Side-chain changes in an antibody Fv against a Bacteroidales DUF3876 protein

The surface this antibody covered on its target, a DUF3876 domain-containing protein from Bacteroidales, had two main parts. One was a loop of alternating hydrophobic residues and asparagines. The other was a patch of strands and adjoining loops where valine and leucine lay among aspartates and lysines. Every structure here was computed rather than measured, and every verdict on binding is a prediction from a modeled interface.

Target sequence: MKRKINHPNTPRLMKRIKKDYLFFNLFSIVGTWESINLNPTVIIYRNDKEYLLSIIYVSETTKQASPATYEIQQDGSQYFIATASKRLYVDYDSAKDVLSISSLGDYLRN

Starting Fv: VH: QVQLVQSGAEVKKPGASVKVSCKASGYTGKKEVIHWVRQAPGQGLEWMGYILPARGYIKYNEKFRGKATMTSDTSASTAYMELSSLRSDDTAVYYCARAGSTSKSFEYWGQGTTVTVSS VL: DIVMTQSPSTLSASVGDRVTITCKASQDVSKYLAWYQQKPGKAPKLLISDATTLESGVPSRFSGSGSGTEFTLTISSLQPDDFATYFCQQNYETPTTFGQGTKLEIK

Computed backbone of the complex, before any changes:
């Protein structure tokens, strides 16, 4: 008998529904985050009542840092930043202390 | 010196499972990830995902979610990958790999584990 | 996913030749491109990271160039040990992806 179970081939919508029930405190992700995927360093910090996310681009020619700073916004129980081209969702695995930013992938902190 | 040593070749029938091991010797830092890459006969390389053993965190390539299950035993400095419900097109060499200290490119590779699935 | 396309698929050359292998990314991957050499029955060996950085112990006849979407691996004077299959890899975006490979054969 073949069981119809919504498992490893779970549609993308089901994964998104599960994340909608996972809510963390933005204070918990304050810090400097280094990419596992060779993307720029991310710094998350609080300014008064706003939480900000800065992606730290480094020019290959001048070696100067050039931050792109975004307000972390909330859409229901999900956090995101709005870049010029698309929303990037910010997720956090509190048990494992891993930050995830959409297709940019996973980040670690000290 | 970092060295990755994998378990030996496996021959399996369709429907079985196989668990490949990858033992890391030398340095294993808290931020170390172990990647898994497959290569079907005469084919290119496909990234399957990674495990961060220090945190038990796993990132799968969605193509292999459900087929592959990654685990680790930190006390043995060993990562594992289990393939379930084997089919003949799962026949491949499976590599573990690790980035170097200065880039995310895969500087260190295991010797590969050949998994053959035949009736 | 970012698709990496190598050309040519097979290249025949003689010892002493200058050879060039190209890798095209379907999207901008900045400098995050690696080159690997693989001989039959062996694991891939990293040659070049970050598009241009020659790895320790790799002969200076190997060089890489490019950024963004087009990359090249050049062998300035082909040696017998260089007959192998070569792969490019982007590590800019998850999932990391490889080119289909270029087999370099003796002419």
């Amino acid at each position: 008998m073949k069981r119809k179970i919504n498992h490893p081939n779970t549609p993308r919508l089901m994964k998104r529904i599960k994340k909608d029930y996972l809510f963390f405190n933005l204070f918990s992700i304050v810090g400097t985050w280094e990419s596992i995927n060779l993307n720029p360093t991310v710094i998350i910090y609080r300014n008064d009542k706003e939480y900000l996310l800065s992606i730290i681009y480094v020019s290959e020619t001048t070696k100067q840092a050039s931050p792109a700073t975004y307000e972390i916004q909330q859409d229901g129980s999900q956090y995101f930043i709005a870049t010029a081209s698309k929303r990037l969702y910010v997720d956090y695995d509190s048990a494992k202390d891993v930050l995830s930013i959409s297709s940019l992938g996973d980040y670690l902190r000290n | 010196q970092v060295q990755l040593v994998q378990s030996g070749a496996e021959v399996k029938k369709p429907g079985a499972s196989v668990k490949v091991s990858c033992k890391a010797s030398g340095y294993t830092g808290k931020k170390e990830v172990i990647h898994w890459v497959r290569q079907a006969p005469g084919q290119g390389l496909e990234w399957m995902g990674y495990i961060l053993p220090a945190r038990g965190y796993i990132k799968y390539n969605e193509k292999f979610r459900g087929k592959a299950t990654m685990t680790s035993d930190t006390s043995a400095s060993t990562a594992y990958m289990e393939l379930s419900s084997l089919r003949s097109d799962d026949t491949a060499v499976y590599y573990c790999a690790r980035a170097g200290s200065t880039s995310k490119s895969f500087e260190y590779w295991g010797q590969g584990t050949t998994v053959t699935v035949s009736s | 996913d970012i698709v990496m396309t190598q050309s040519p698929s097979t290249l025949s050359a003689s010892v002493g030749d200058r050879v060039t292998i190209t890798c095209k990314a379907s999207q901008d991957v900045s400098k995050y491109l690696a080159w690997y050499q693989q001989k039959p029955g062996k694991a891939p060996k990293l040659l070049i990271s970050d598009a241009t950085t020659l790895e320790s112990g790799v002969p200076s006849r190997f060089s890489g160039s490019g950024s963004g979407t087009e990359f090249t691996l050049t062998i300035s004077s082909l040696q017998p040990d260089d007959f192998a299959t070569y792969f490019c890899q982007q590590n800019y975006e998850t999932p990391t992806t490889f080119g289909q490979g270029t087999k370099l054969e003796i002419k």

Numbering is sequential along each chain. In the starting model, heavy-chain CDR-H2 covered target Val98, Asp106 and Leu108 on the strands and reached Ile36 in the loop. CDR-H3 and the light chain met the rest of that loop at target Asn37, Leu38 and Asn39.

Round 1 changed heavy-chain Lys104 to Met and light-chain Asn91 to Gly. The lysine had rested against target Asn37 and Leu38, both of which the asparagine only grazed. The variant was predicted to bind less avidly than the running best, then the starting design. Met104 kept only Asn37, while heavy-chain Ser103 took up Leu38. Either the lost charge or the added flexibility of glycine could have been responsible.

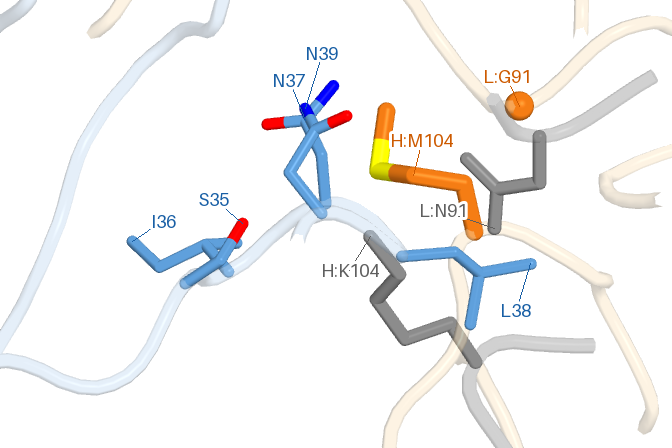
Heavy-chain Lys104 to Met and light-chain Asn91 to Gly beside target Ser35 through Asn39, with old side chains gray, new ones orange and target residues blue. Only one of the repeated predictions is pictured each time, with dashes for its possible hydrogen bonds; the text follows the consensus of the predictions, so the two can differ.

Round 2 changed the same heavy-chain Lys104 to Phe, along with light-chain Glu93, which had touched target Ser103, to Ser. With both installed, the Fv was expected to be an inferior binder. It could not be placed reliably on the target, so no contacts were available to explain why.

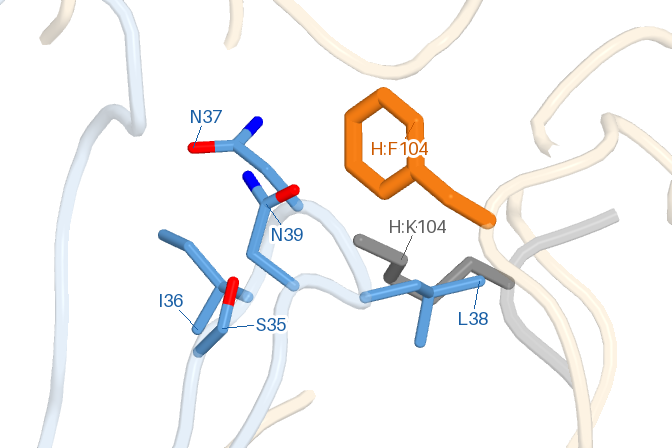
Heavy-chain Lys104 to Phe, with target Ser35 through Asn39.

Round 3 changed heavy-chain Tyr50 to Val. The tyrosine had leaned on target Ile36 and hydrogen-bonded to Asp106. Grafting valine onto the running best greatly loosened its predicted grip. The model gave no dependable pose, but valine, short and lacking a hydroxyl, presumably could not link loop and strand.

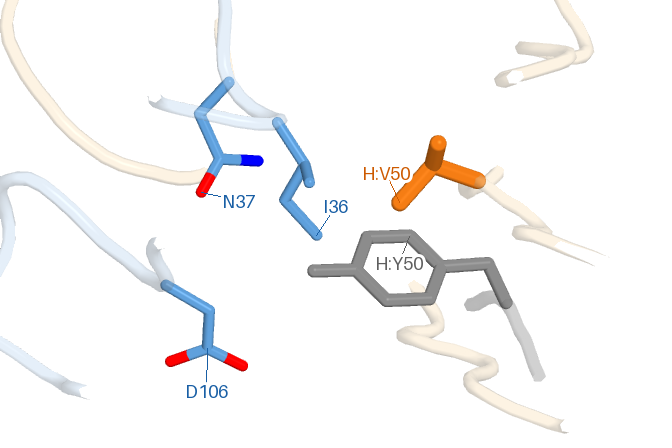
Heavy-chain Tyr50 to Val, with target Ile36, Asn37 and Asp106.

Round 4 changed heavy-chain Tyr57 to Phe and heavy-chain Ala99 to Arg. The tyrosine had covered target Lys96, Val98 and Asp106, hydrogen-bonding to the last, while the alanine in CDR-H3 had no lasting contact. The pair registered as a predicted affinity gain and became the running best. Phe57 kept the packing without the bond, and Arg99 reached target Asn37 and Leu38. The pose shifted: heavy-chain Lys104 replaced light-chain Tyr92 in bonding to target Asn39, and light-chain Tyr32 left Leu38. Arginine's reach may have helped, but this round did not separate the two changes.

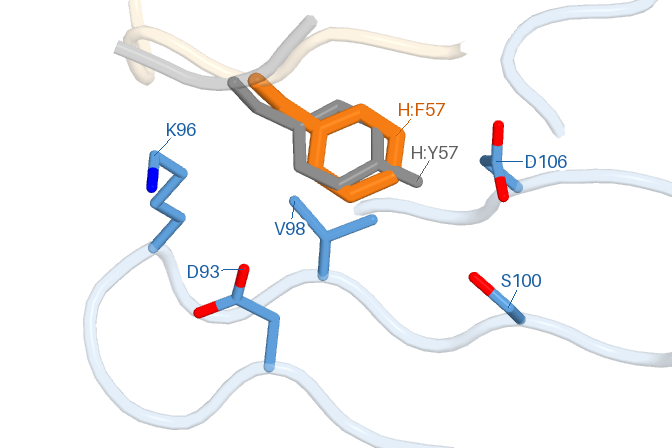
Heavy-chain Tyr57 to Phe, with target Lys96, Val98 and Asp106.

Round 5 changed heavy-chain Arg55 to Val in CDR-H2. The arginine had hydrogen-bonded to the backbone of target Lys96, Asp97 and Arg109 and lain against Leu108. I'd call this a predicted winner for binding, and it was carried forward. Val55 settled on target Lys96 and heavy-chain Leu52 reached Ile36, although heavy-chain Arg99 lost its packing on Asn37. Perhaps removing a flexible positive side chain near the target's lysine and arginine outweighed the lost bonds.

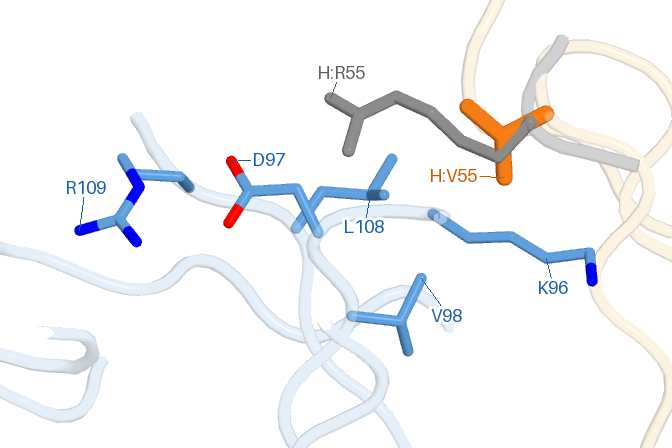
Heavy-chain Arg55 to Val, with target Lys96, Asp97, Leu108 and Arg109.

Round 6 changed light-chain Thr96, a CDR-L3 residue with no consistent target contact, to Tyr. The variant was predicted to bind more avidly than the running best, and replaced it. Tyr96 hydrogen-bonded to target Asn37, probably because it carried a hydroxyl farther than threonine could. Heavy-chain Lys31, Val55 and Phe57 also picked up target Ile36, Leu108 and Asp93, respectively, while contacts from heavy-chain Lys104 to Leu38 and light-chain Thr94 to Ser103 disappeared.

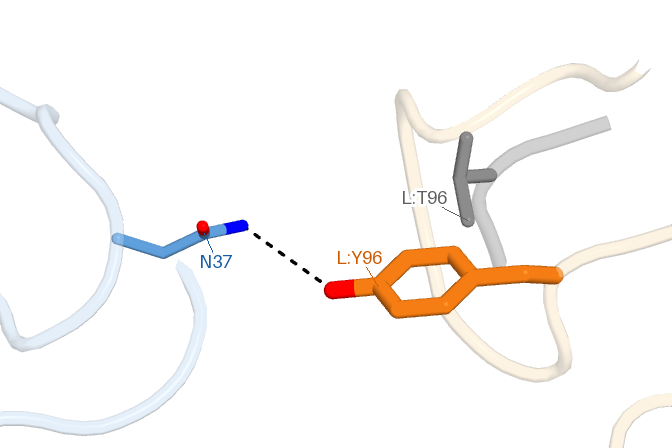
Light-chain Thr96 to Tyr, with target Asn37.

Round 7 changed heavy-chain Arg99 to Val. By then the arginine was hydrogen-bonded to target Asn37 and the Ile36 backbone, and lay along Asn37 and Leu38. With valine installed, the Fv was expected to be a far inferior binder. Val99 made no stable contact, and heavy-chain Lys104 lost its bond to the Asn37 backbone. This single change suggested that arginine's length and polar tip anchored the target loop.

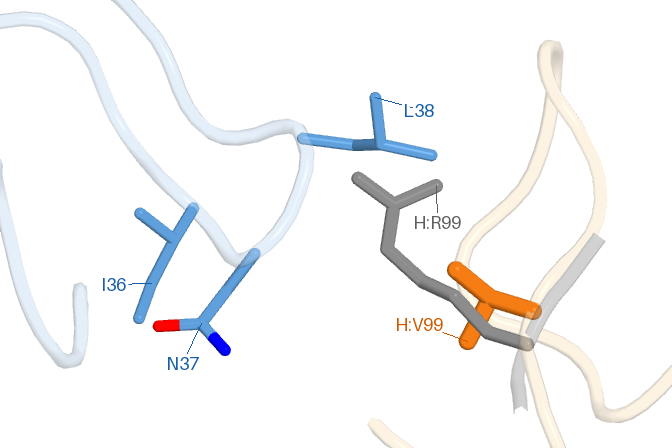
Heavy-chain Arg99 to Val, with target Ile36, Asn37 and Leu38.

Round 8 changed that loop-bound heavy-chain Arg99 to Tyr, and light-chain Glu93, still against target Ser103, to Asp. Grafting these in loosened the modeled grip severely. Asp93 kept its contact, and Tyr99 covered target Asn37 and Leu38 but made neither of arginine's hydrogen bonds. Bulk alone was apparently not enough.

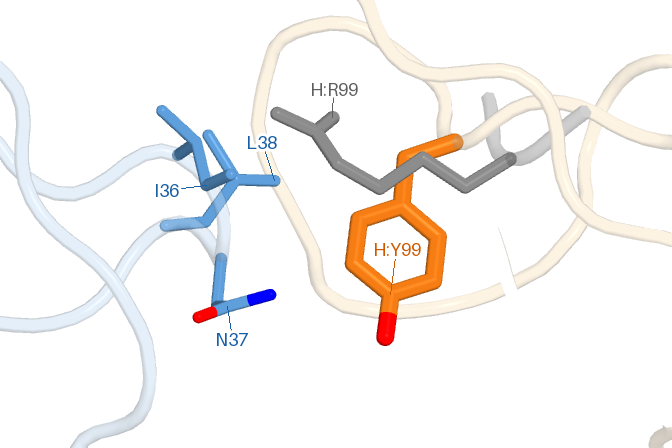
Heavy-chain Arg99 to Tyr, with target Ile36, Asn37 and Leu38.

Round 9 changed heavy-chain Lys59, which had formed a salt bridge with target Asp106, to Leu. This was flagged as a predicted affinity loss. Leucine only brushed target Pro8 and Asp106, and light-chain Tyr92 left Ser103. The likely cost was depriving the aspartate of its positive partner.

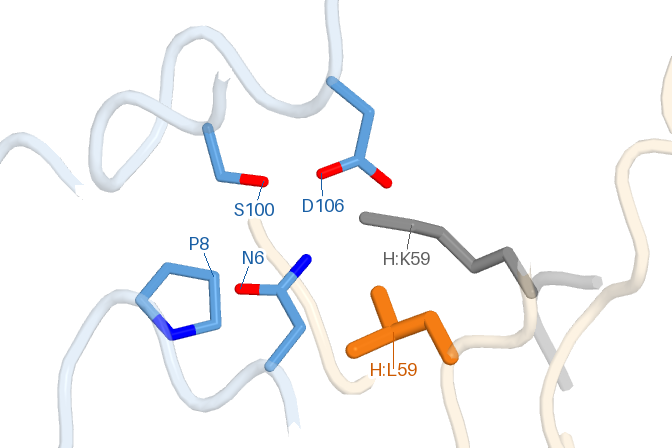
Heavy-chain Lys59 to Leu, with target Pro8, Ser100 and Asp106.

Round 10 changed heavy-chain Tyr50, still linking target Ile36 and Asp106, to Trp. I'd call it a heavy loser for predicted binding. Tryptophan touched both residues but made no hydrogen bond to Asp106, and several other contacts rearranged. Taken with the valine result, this suggested that the site needed both tyrosine's size and its hydroxyl.

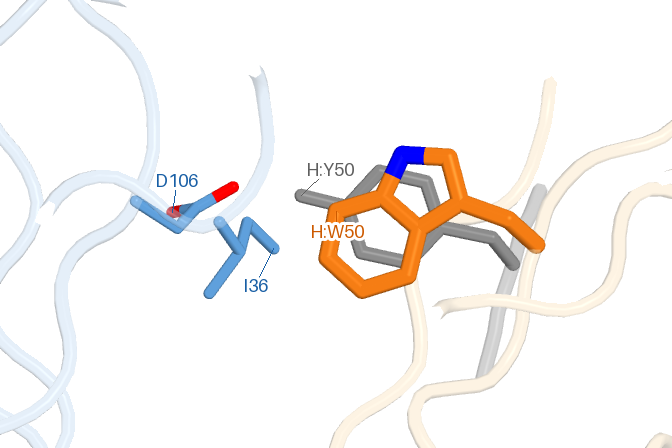
Heavy-chain Tyr50 to Trp, with target Ile36 and Asp106.

Round 11 changed heavy-chain Phe57 to Asn. The ring had spread across target Asp93, Lys96, Val98 and Asp106. The variant was predicted to bind far less avidly than the running best. Asparagine bonded to Asp106 but packed only against Val98, and the heavy-chain Lys59 salt bridge disappeared, as did the contacts of light-chain Tyr92. A hydrogen bond seemed a poor substitute for a broad ring.

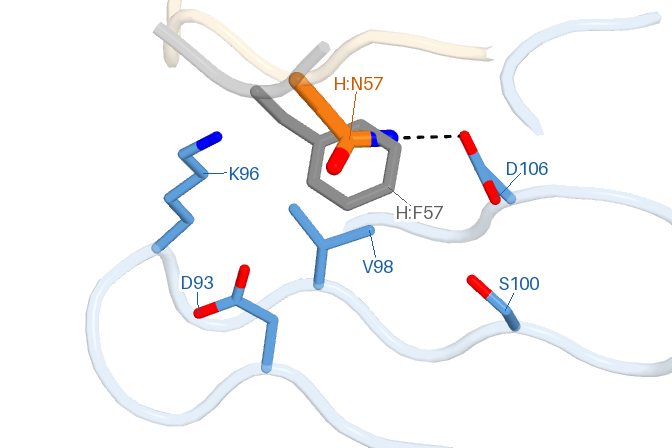
Heavy-chain Phe57 to Asn, with target Asp93, Lys96, Val98 and Asp106.

Round 12 changed the same heavy-chain Phe57 to His, and heavy-chain Lys31, which had touched target Ile36 from CDR-H1, to Tyr. With both in place, the Fv was computed to be an inferior binder. Tyr31 covered target Glu34, Ile36 and Leu108, while His57 bonded to Asp106 but gave up Asp93 and Lys96. The smaller, more polar ring may have been the cost, though neither change was tested alone.

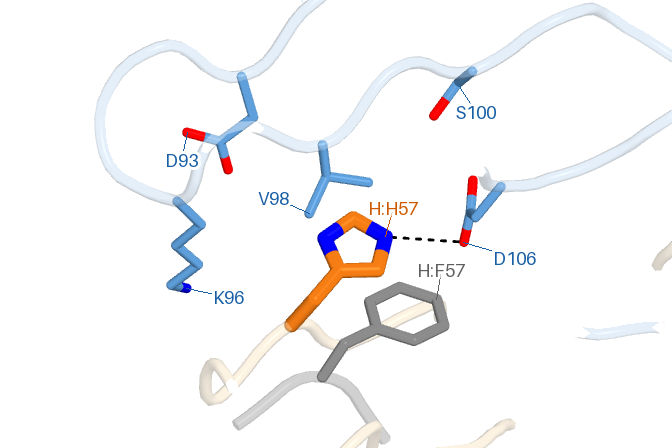
Heavy-chain Phe57 to His, with target Asp93, Lys96, Val98 and Asp106.

Round 13 changed heavy-chain Arg99, on the target loop, to Gly, and light-chain Lys31, which had no regular partner, to Leu. Adding these to the running best greatly weakened its predicted hold. Neither new residue engaged the target, and the missing arginine was the likelier cause, given round 7.

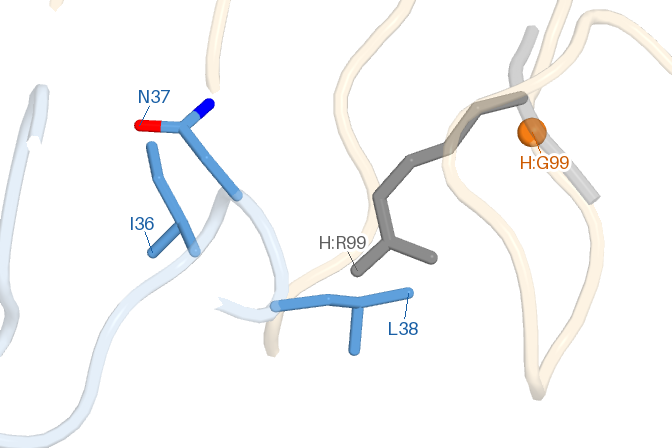
Heavy-chain Arg99 to Gly, with target Ile36, Asn37 and Leu38.

Round 14 changed heavy-chain Val55 to Asp and heavy-chain Arg99 to Pro. The old residues had contacted target Leu108 and the Ile36 to Leu38 stretch, respectively. The prediction flagged a large affinity loss. No trustworthy pose emerged, so I could only suspect that proline's backbone constraint or the new negative charge compounded the loss of arginine.

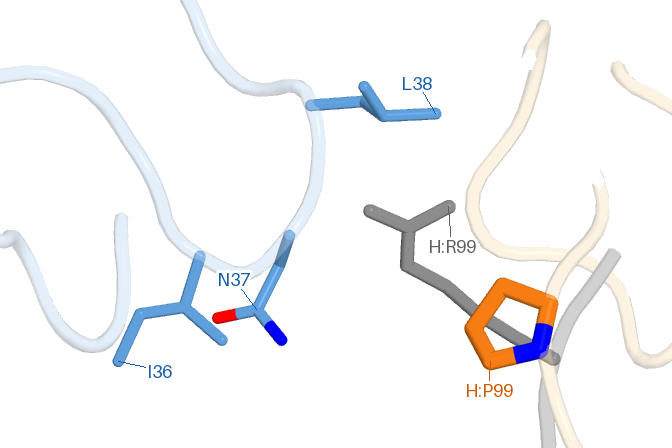
Heavy-chain Arg99 to Pro, with target Ile36, Asn37 and Leu38.

Round 15 changed heavy-chain Ser101, which had only skimmed target Leu38 from CDR-H3, to Leu. I'd call it neutral for predicted binding, and it was not kept. Leucine likewise hardly reached Leu38, so its extra hydrophobic surface probably went unused. Light-chain Tyr92 lost a hydrogen bond to target Lys86 at no evident cost.

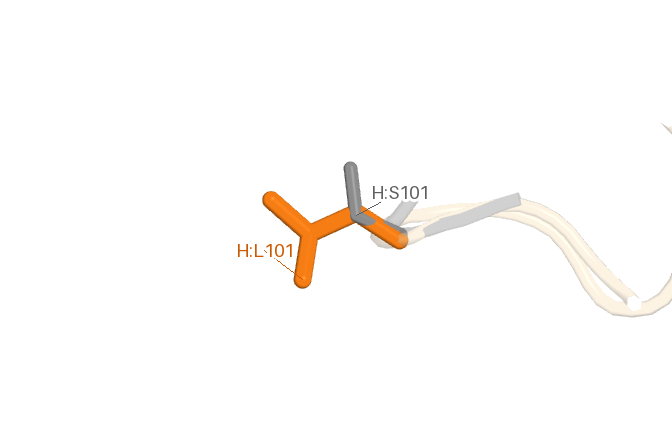
Heavy-chain Ser101 to Leu, with the old binder laid onto the new pose and no target residue near enough to draw.

Round 16 changed heavy-chain Phe57, on the patch around target Val98, to Tyr, and light-chain Tyr92 to Leu. Tyr92 had bonded to target Lys86 and touched Ser103. The variant was expected to bind about as well as the running best, which stayed. Tyr57 preserved the ring's packing and added bonds to target Ser100 and Asp106, while Leu92 scarcely met Ser103. Both changes may have been harmless, or a gain may have offset a loss.

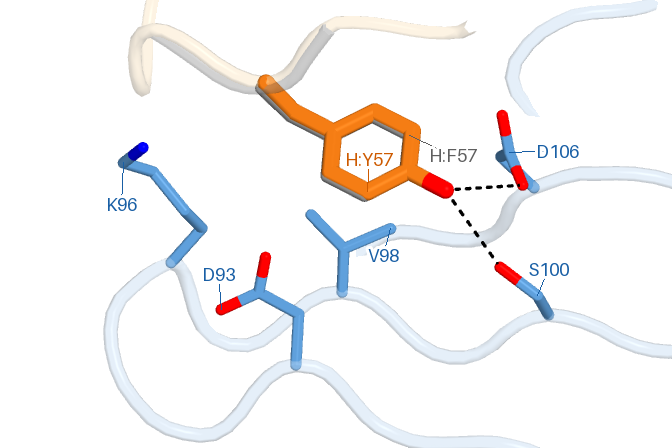
Heavy-chain Phe57 to Tyr, with target Val98, Ser100 and Asp106.

Round 17 changed heavy-chain Phe57, on that same patch, to Arg. With arginine installed, the Fv was predicted to be a poorer binder. Arg57 kept target Val98 and formed a salt bridge with Asp106, but left Asp93 and Lys96, and heavy-chain Lys59 lost its own bridge. It seemed to trade one charge pair for another while sacrificing packing.

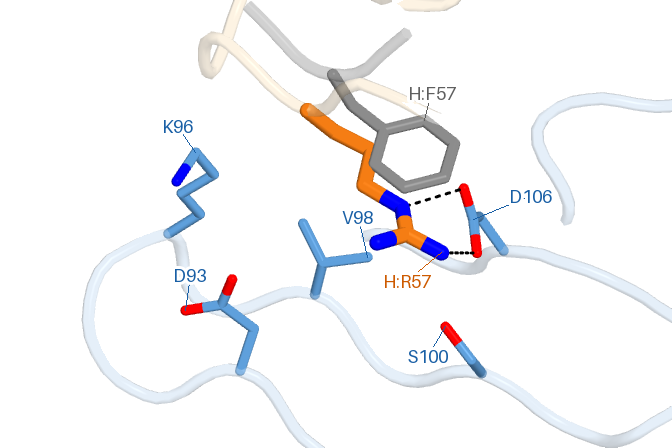
Heavy-chain Phe57 to Arg, with target Asp93, Lys96, Val98 and Asp106.

Round 18 changed heavy-chain Lys59 to Ser and heavy-chain Arg99 to Gly, replacing partners of target Asp106 and the Asn37 loop. Together they loosened the computed grip drastically. Serine hardly reached Asp106, glycine held nothing, and heavy-chain Lys104 lost its bonds to target Asn37 and Asn39. Both parts of the interface probably suffered.

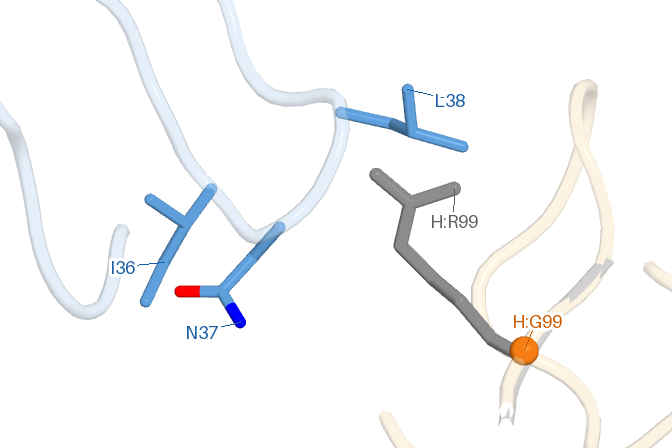
Heavy-chain Arg99 to Gly, with target Ile36, Asn37 and Leu38.

The best design overall was that of round 6, carrying heavy-chain Arg55 to Val, Tyr57 to Phe and Ala99 to Arg, plus light-chain Thr96 to Tyr. It was predicted to bind far better than the start, and its interface was modeled with confidence.

Final Fv: VH: QVQLVQSGAEVKKPGASVKVSCKASGYTGKKEVIHWVRQAPGQGLEWMGYILPAVGFIKYNEKFRGKATMTSDTSASTAYMELSSLRSDDTAVYYCARRGSTSKSFEYWGQGTTVTVSS VL: DIVMTQSPSTLSASVGDRVTITCKASQDVSKYLAWYQQKPGKAPKLLISDATTLESGVPSRFSGSGSGTEFTLTISSLQPDDFATYFCQQNYETPYTFGQGTKLEIK

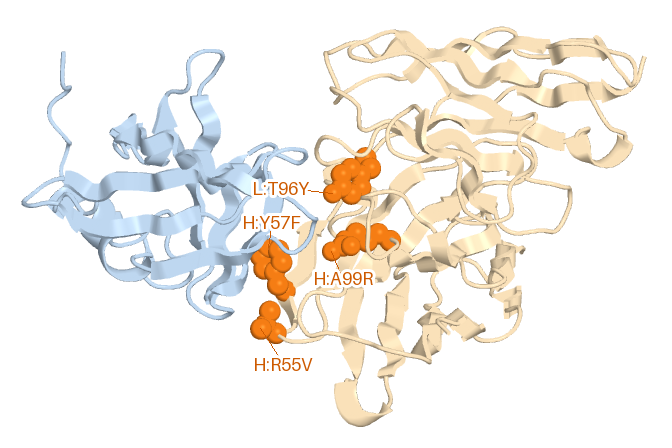
The whole final complex, with the target pale blue, the binder pale orange and side chains that differ from the start as orange spheres.

On the target loop from Ile36 to Asn39, the predictions favored long side chains able to hydrogen-bond: heavy-chain Arg99 above all, supported by heavy-chain Lys104 and light-chain Tyr96. On the strands, they favored heavy-chain Tyr50 and Lys59 as hydrogen-bond and charge partners for target Asp106. They also favored a broad, uncharged ring at heavy-chain position 57 over target Val98, either Phe or possibly Tyr, and compact Val over Arg at heavy-chain position 55 beside target Leu108. In the heavy chain, they argued against replacing Arg99, making Tyr50 smaller or larger, neutralizing Lys59, or giving up ring packing at position 57 for another polar contact with the target's Asp106.